A tyrosine set among the acidic side chains of a helix is the landmark of this site on the target, an Archease domain-containing protein. The binder is a helical minibinder of 69 residues. Every structure and binding outcome here comes from prediction, and none has been measured.

Target sequence: MTGAQGRRFELRAHTADVAVAATGETLEDVFAAVADGLAAASCDDIPDGVGERETLSVTAESREALLFDYLDELIYLRDVRVALPVDHRVDSIERPDGERESESEWSLEASARNVPLTEVDAREVKAVTYSEMRLERVGGEDERTAADGDESDDGGWEAYVVFDV

Starting binder: PNFDAAYRALEELFDALGLSSREYRKQERRLEGWKGLTDEERENFLRVLFERNPELREEFLRRYRRHSQ

Predicted starting complex, target first:
């Protein structure tokens, strides 16, 4: 705040958003990449060798809901454990078993290293937003038009997620 | 705080609400991890729950008081 003689100003709180764009060869890879983006948005300098690795599980009705709930869970655990989850691994994402009559759920098993908030200079990411979230397979939809000659499943995944800060 | 009473109150509350919304079912699954939390984390659990779901606070307190006596 820098007031000048004969002039006035006022600082006001203002909410800003941050976006993470990520790619990955697998769905697990792109989920972990977005989670790493969340950690980077929270903290510029993540220490090595601090904190303990812990596992987590999430279920949801679609891949997009699973991504949303995974990231929401990470923010929740940050608040409950008072530690920033970093160095993300997504070990498995399993699609629903189509044999059940009711809705089957996607499931995710992951882990993160939980760095105590006292060990980092972290900004608060308040929430995951859903309105601009994208999660798309790259190249896989146009299998019949493989123009590059690299026709192996050279696709992957792209994700775009906006966080409220 | 009586964390055994708190757990029982939450268990009853979510059991009563578990079929009403996806959000309450999410909270019920988070409660499955209660035994692995420290007492500080349990306090944070409650604080975060009622910050995000203020409508649950009165019913929780009513059940909590019952289990505390």
């Amino acid at each position: 705040m820098t007031g000048a003689q004969g002039r006035r100003f006022e600082l006001r709180a203002h909410t800003a958003d941050v976006a993470v764009a990520a790619t990955g060869e697998t769905l697990e890879d792109v989920f972990a990449a977005v989670a790493d983006g969340l950690a980077a948005a929270s903290c510029d300098d993540i220490p090595d060798g601090v904190g303990e690795r812990e596992t987590l599980s999430v279920t949801a009705e679609s891949r997009e809901a699973l991504l949303f709930d995974y990231l929401d869970e990470l923010i929740y655990l940050r608040d409950v454990r008072v530690a920033l989850p970093v160095d993300h691994r997504v070990d498995s994402i399993e699609r629903p078993d189509g044999e059940r009559e009711s809705e089957s759920e996607w499931s995710l098993e992951a882990s993160a290293r939980n760095v105590p908030l006292t060990e980092v200079d972290a900004r608060e990411v308040k929430a995951v937003t859903y309105s601009e979230m994208r999660l798309e397979r790259v190249g896989g939809e146009d299998e019949r038009t493989a123009a590059d000659g690299d026709e192996s499943d050279d696709g992957g995944w792209e994700a775009y997620v906006v966080f409220d800060v | 705080p009586n964390f055994d009473a708190a757990y029982r109150a939450l268990e009853e509350l979510f059991d009563a609400l578990g079929l009403s919304s996806r959000e309450y079912r999410k909270q019920e699954r988070r409660l499955e991890g209660w035994k692995g939390l420290t007492d500080e984390e349990r306090e944070n659990f409650l604080r975060v729950l009622f910050e995000r779901n203020p409508e649950l606070r009165e019913e929780f307190l009513r059940r909590y008081r019952r289990h505390s006596q």

That tyrosine is the target's Tyr76, and the binder's Arg30, Phe45, Val48 and Arg52 all rest against it. From binder helix 2, Arg22, Lys26 and Arg30 form salt bridges along the target's Asp69, Asp72 and Glu73. From helix 3, Arg52 pairs with target Asp72 and Asp79, while Glu41 and Asn44 lie against target Val80. Each trial edits the working design, meaning the best one so far.

## Trial 1: R30L/R52E

R30L/R52E greatly weakens predicted affinity. Both arginines covered target Tyr76 and paired with the acids around it. The variant cannot be placed reliably, so its contacts are unknown, but removing both positive charges and adding a carboxylate probably suits this acidic surface poorly.

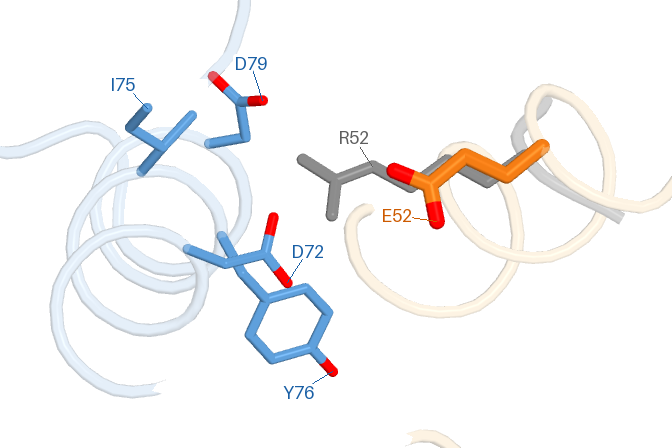
R52E laid onto the earlier pose near target Asp72, Tyr76 and Asp79, with the old side chain gray, the new one orange and target residues blue. The close-ups each come from a single predicted structure, whose polar contacts are dashed; the text counts only contacts that most of the models share.

## Trial 2: R30H/V48I

As a result of R30H/V48I, much predicted affinity is lost. His30 stays against target Tyr76 and hydrogen-bonds to Asp72, but the arginine's salt bridges are gone, and Ile48 meets target Asp79 instead of Tyr76. The binder shifts, its Lys26 releasing target Asp69 as its Arg29 picks up target Glu73. A shorter, mostly neutral histidine seems a poor substitute, though the isoleucine may contribute.

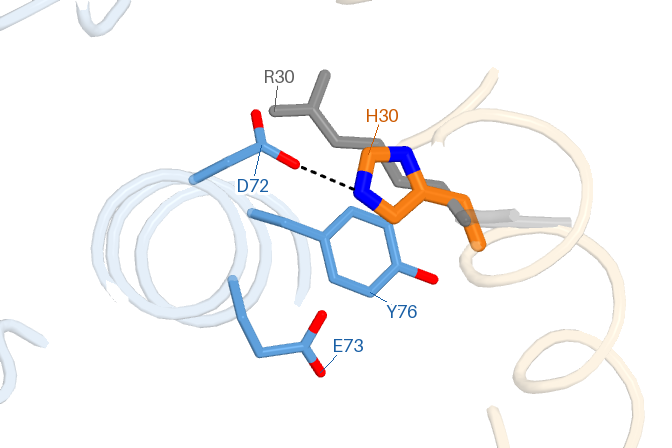
R30H beside target Asp72, Glu73 and Tyr76, with the old binder laid onto the new pose.

## Trial 3: E41S/N44L

When E41S/N44L is modeled, the complex is strongly destabilized. Glu41 lay against target Val80 and Arg81, and Asn44 hydrogen-bonded to the Val80 backbone. No dependable binding mode emerges. Serine has less reach and leucine's side chain cannot hydrogen-bond, so either could loosen this end of helix 3.

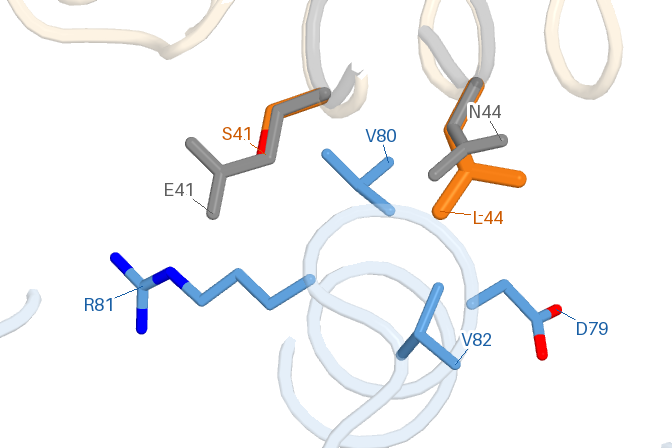
E41S/N44L laid onto the earlier pose near target Val80 and Arg81.

## Trial 4: V48Y/R52Y

The binding outlook for V48Y/R52Y is likely negative, with a plain predicted loss. Tyr48 spans target Tyr76 and Asp79, while Tyr52 gives up the arginine's contacts for a hydrogen bond to the backbone of target Lys126. The added aromatic surface apparently does not repay the lost salt bridges.

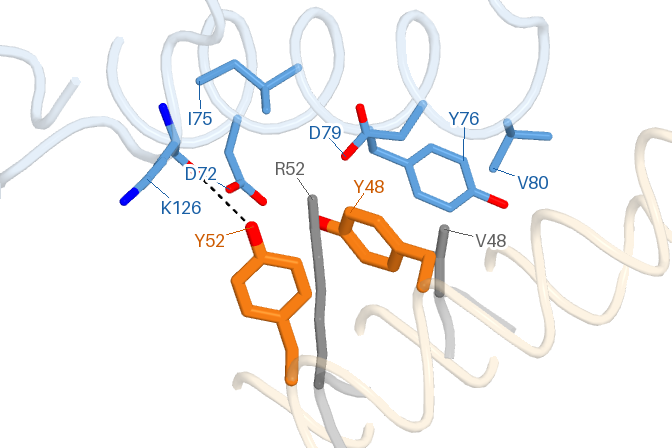
V48Y/R52Y with target Asp72, Tyr76, Asp79 and Lys126.

## Trial 5: R30E/E41A/N44H

The R30E/E41A/N44H mutant is expected to bind far less avidly than the working design. It reverses the charge facing target Asp72 and Glu73 and alters both residues that held target Val80. With no trustworthy placement, these effects cannot be separated.

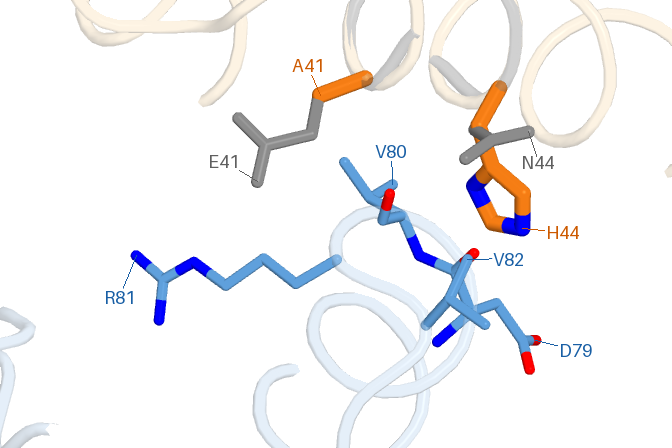
E41A/N44H laid onto the earlier pose near target Val80 and Arg81.

## Trial 6: R30E/F45A

R30E/F45A sharply lowers computed affinity. Glu30 still lies on target Tyr76 but brings negative charge close to Glu73, and Ala45 touches target Val80 instead of Tyr76. Binder Lys26 also loses target Asp69. Repulsion and the missing ring probably outweigh new contacts from binder Arg25 to target Glu61 and binder Leu37 to target Val80.

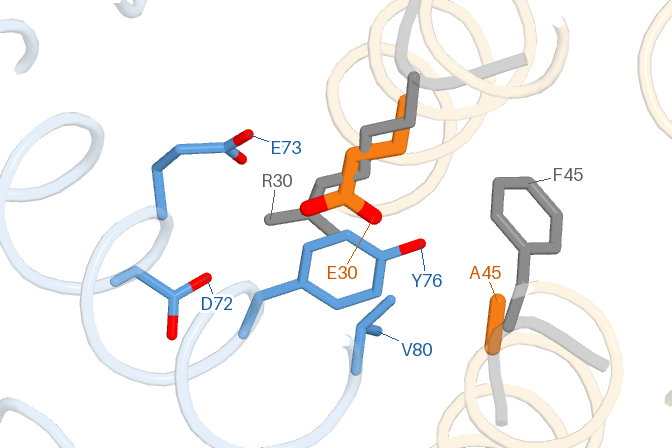
R30E/F45A with target Asp72, Glu73, Tyr76 and Val80.

## Trial 7: Q27M/E51R

With Q27M/E51R, predicted affinity is gained. Neither original residue held the target steadily, and Met27 on helix 2 does not either, but Arg51 on helix 3 forms a salt bridge with target Asp79. Binder Val48 also reaches that aspartate, and binder Arg25 pairs with target Glu61. Better charge matching is a plausible cause, although neither edit is tested alone. This variant replaces the starting binder as the working design.

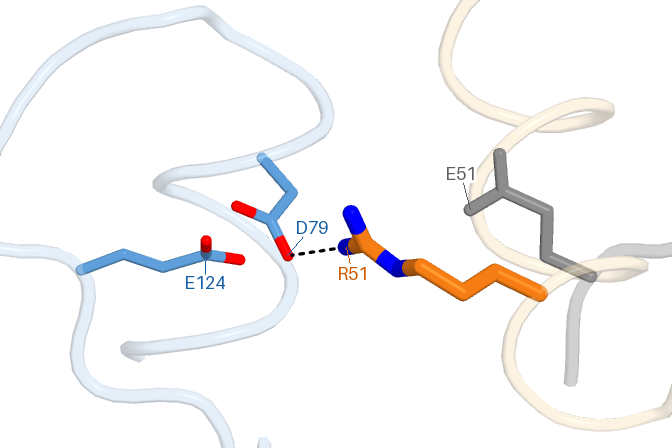
E51R with target Asp79 and Glu124.

## Trial 8: L19G/E40L

Modeling L19G/E40L gives a more stable complex. Neither loop position 19 nor helix 3 position 40 has a lasting target contact before or after, and the bridge from binder Arg25 to target Glu61 disappears. The contacts do not explain the gain. Both edits are carried forward.

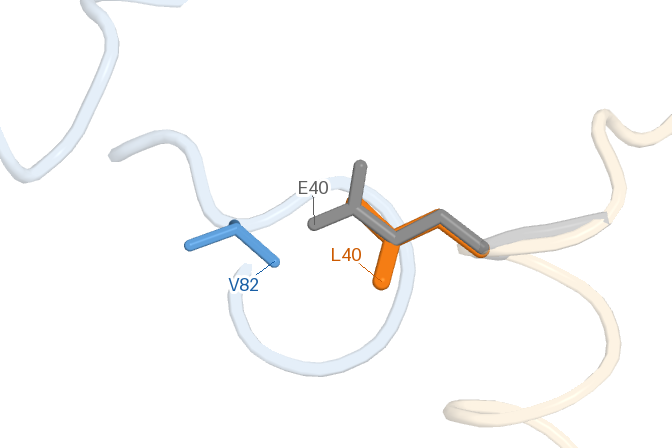
E40L with target Val82.

## Trial 9: R30Q/E41V

For R30Q/E41V, the predicted binding outlook is strongly negative. The variant finds no convincing position on the target. Glutamine lacks the charge that paired with target Asp72 and Glu73, and valine may fit target Val80 less well than the longer glutamate. The working design stays.

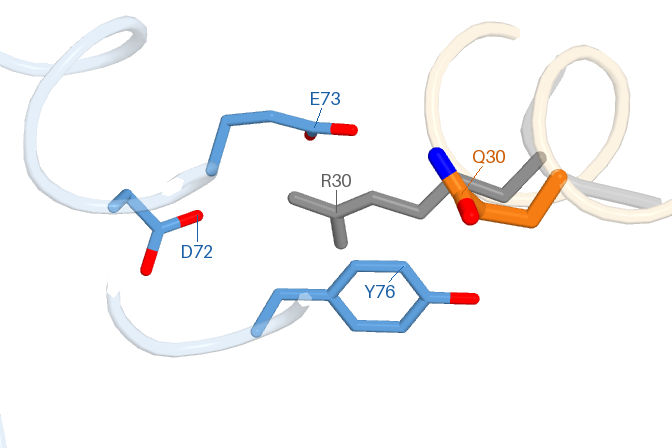
R30Q laid onto the earlier pose near target Asp72, Glu73 and Tyr76.

## Trial 10: S20K/L37M/N53L

The S20K/L37M/N53L mutant is predicted to bind more avidly than the working design. All three positions are in loops and had no stable hold on the target. Now Met37 grazes target Tyr76, while Lys20 and Leu53 remain unengaged. Extra positive charge might help at a distance, but the contacts explain little. All three edits are kept.

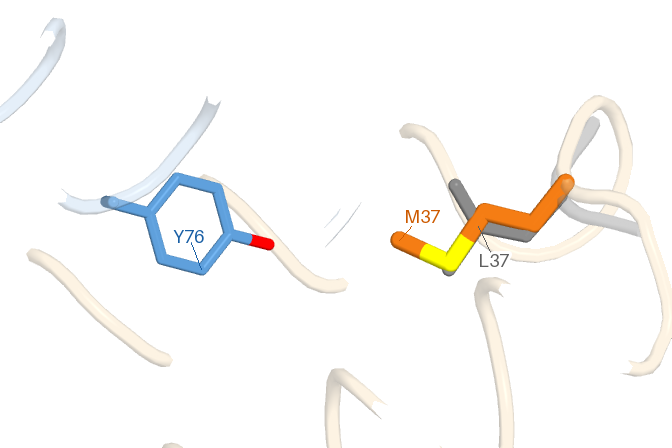
L37M with target Tyr76.

## Trial 11: R22E/M37F

R22E/M37F weakens predicted affinity. In the working design, Arg22 pairs with target Glu61 as well as Asp69, whereas Glu22 puts a like charge beside Asp69. Phe37 only brushes target Tyr76, as methionine did, so the charge reversal is the likelier cause. Binder Met27 settles onto that tyrosine, but the variant is dropped.

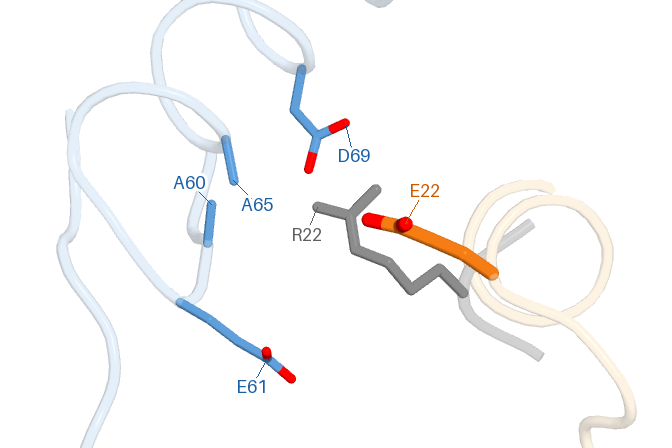
R22E with target Glu61, Ala65 and Asp69.

## Trial 12: A5L/R51Y

As a result of A5L/R51Y, computed affinity is neither appreciably gained nor lost. Position 5 on helix 1 stays out of the interface. Tyr51 gives up the bridge to target Asp79 and skims Lys126, while binder Met27 comes against target Tyr76. The bridge may be dispensable, or the new packing may offset its loss. Neither edit is kept.

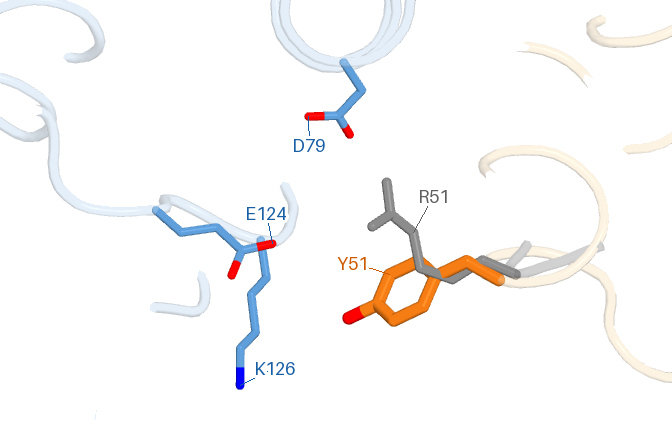
R51Y with target Asp79, Glu124 and Lys126.

## Trial 13: G36S/R51Y

When G36S/R51Y is modeled, the stability of the complex is essentially unaffected. Position 36 on helix 2 makes no persistent contact either way. Tyr51 again trades target Asp79 for a glancing touch on Lys126, and binder Val48 now leans on that aspartate. This further suggests that the Arg51 bridge is replaceable. The working design is unchanged.

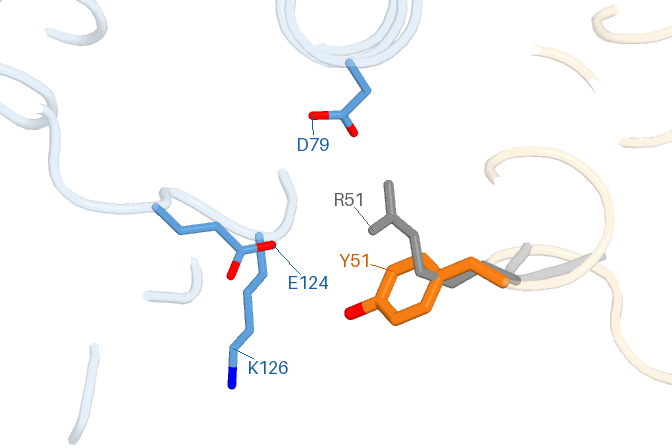
R51Y near target Asp79, Glu124 and Lys126.

## Trial 14: R30S/V48I

The computed binding outlook for R30S/V48I is strongly negative. Ser30 still contacts target Tyr76 but cannot form salt bridges, and Ile48 leaves that ring for target Asp79 and Val80. Touching the tyrosine from position 30 seems insufficient, although, as in trial 2, V48I may share the blame.

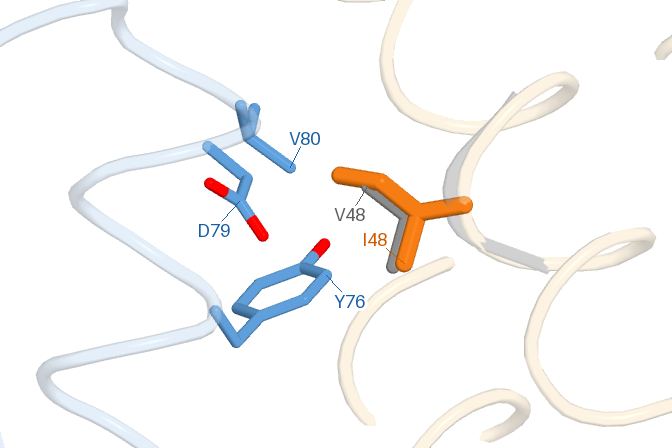
V48I with target Tyr76, Asp79 and Val80.

## Trial 15: R22E/F45D

The R22E/F45D mutant is expected to bind much less avidly than the working design. No reliable complex emerges. One new carboxylate would face target Glu61 and Asp69, and the other replaces the ring against target Tyr76. The loss exceeds that of trial 11, suggesting an added cost for putting charge into a hydrophobic contact.

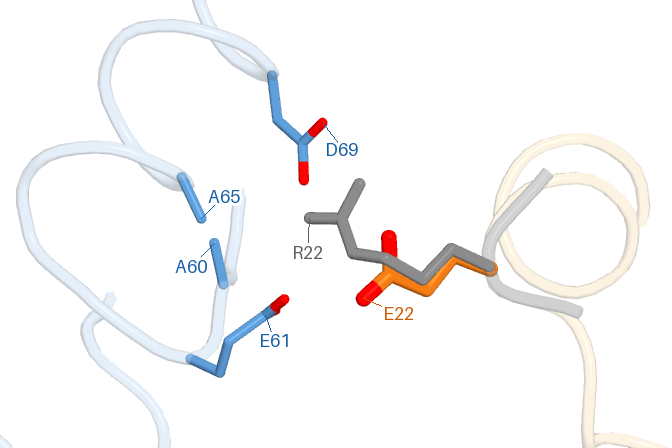
R22E laid onto the earlier pose near target Glu61 and Asp69.

## Trial 16: R29Q/F45Y

R29Q/F45Y leaves predicted affinity about as it is. On helix 2, Gln29 loses only a marginal contact with target Thr59. Tyr45 lies against target Tyr76 as phenylalanine did, joined by binder Met27, so either ring appears to serve. The edits are not carried forward.

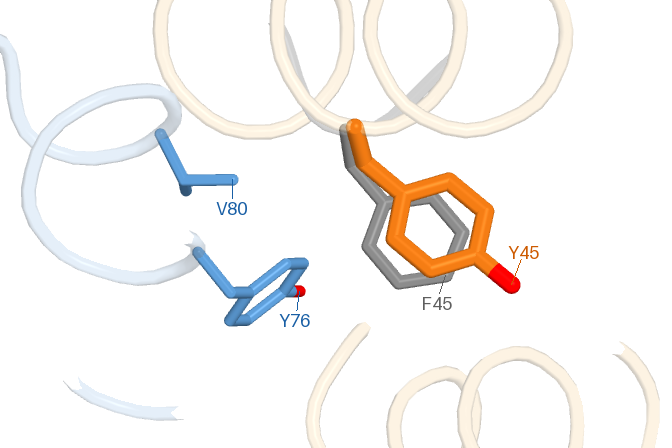
F45Y with target Tyr76 and Val80.

## The final design

The best design is that of trial 10, carrying L19G/S20K/Q27M/L37M/E40L/E51R/N53L, and it is predicted to bind far better than the start.

Final binder: PNFDAAYRALEELFDALGGKSREYRKMERRLEGWKGMTDLERENFLRVLFRRLPELREEFLRRYRRHSQ

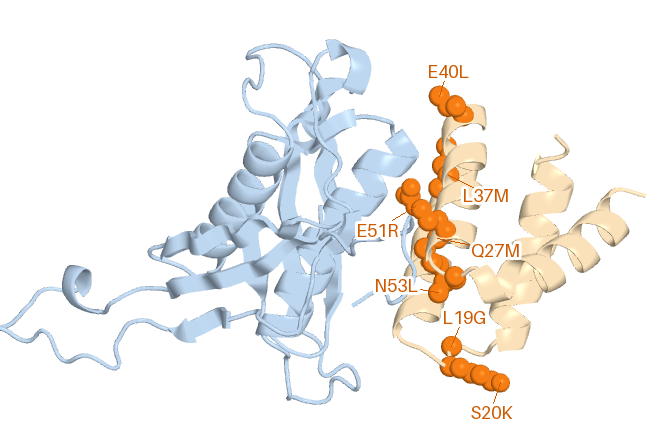
The final complex, with the target pale blue, the binder pale orange and side chains that differ from the start as orange spheres.

The predictions favor long, positive side chains along the target's acidic stretch: binder Arg22 against Glu61 and Asp69, binder Lys26 against Asp69 and Asp72, binder Arg30 against Asp72 and Glu73, and binder Arg52 against Asp72. Every variant lacking Arg30 fares far worse, though each carries other edits too. Binder Arg51, facing target Asp79, can apparently give way to tyrosine.

Around target Tyr76, they favor an aromatic ring at binder position 45 and a compact valine at 48. At target Val80, they favor keeping the binder's Glu41 for packing and Asn44 for its hydrogen bond to the backbone. The modeled gains all come from edits outside this core. Within it, the predictions argue against acids at binder positions 22, 30, 45 and 52, neutral replacements for Arg30, and loss of the ring at 45.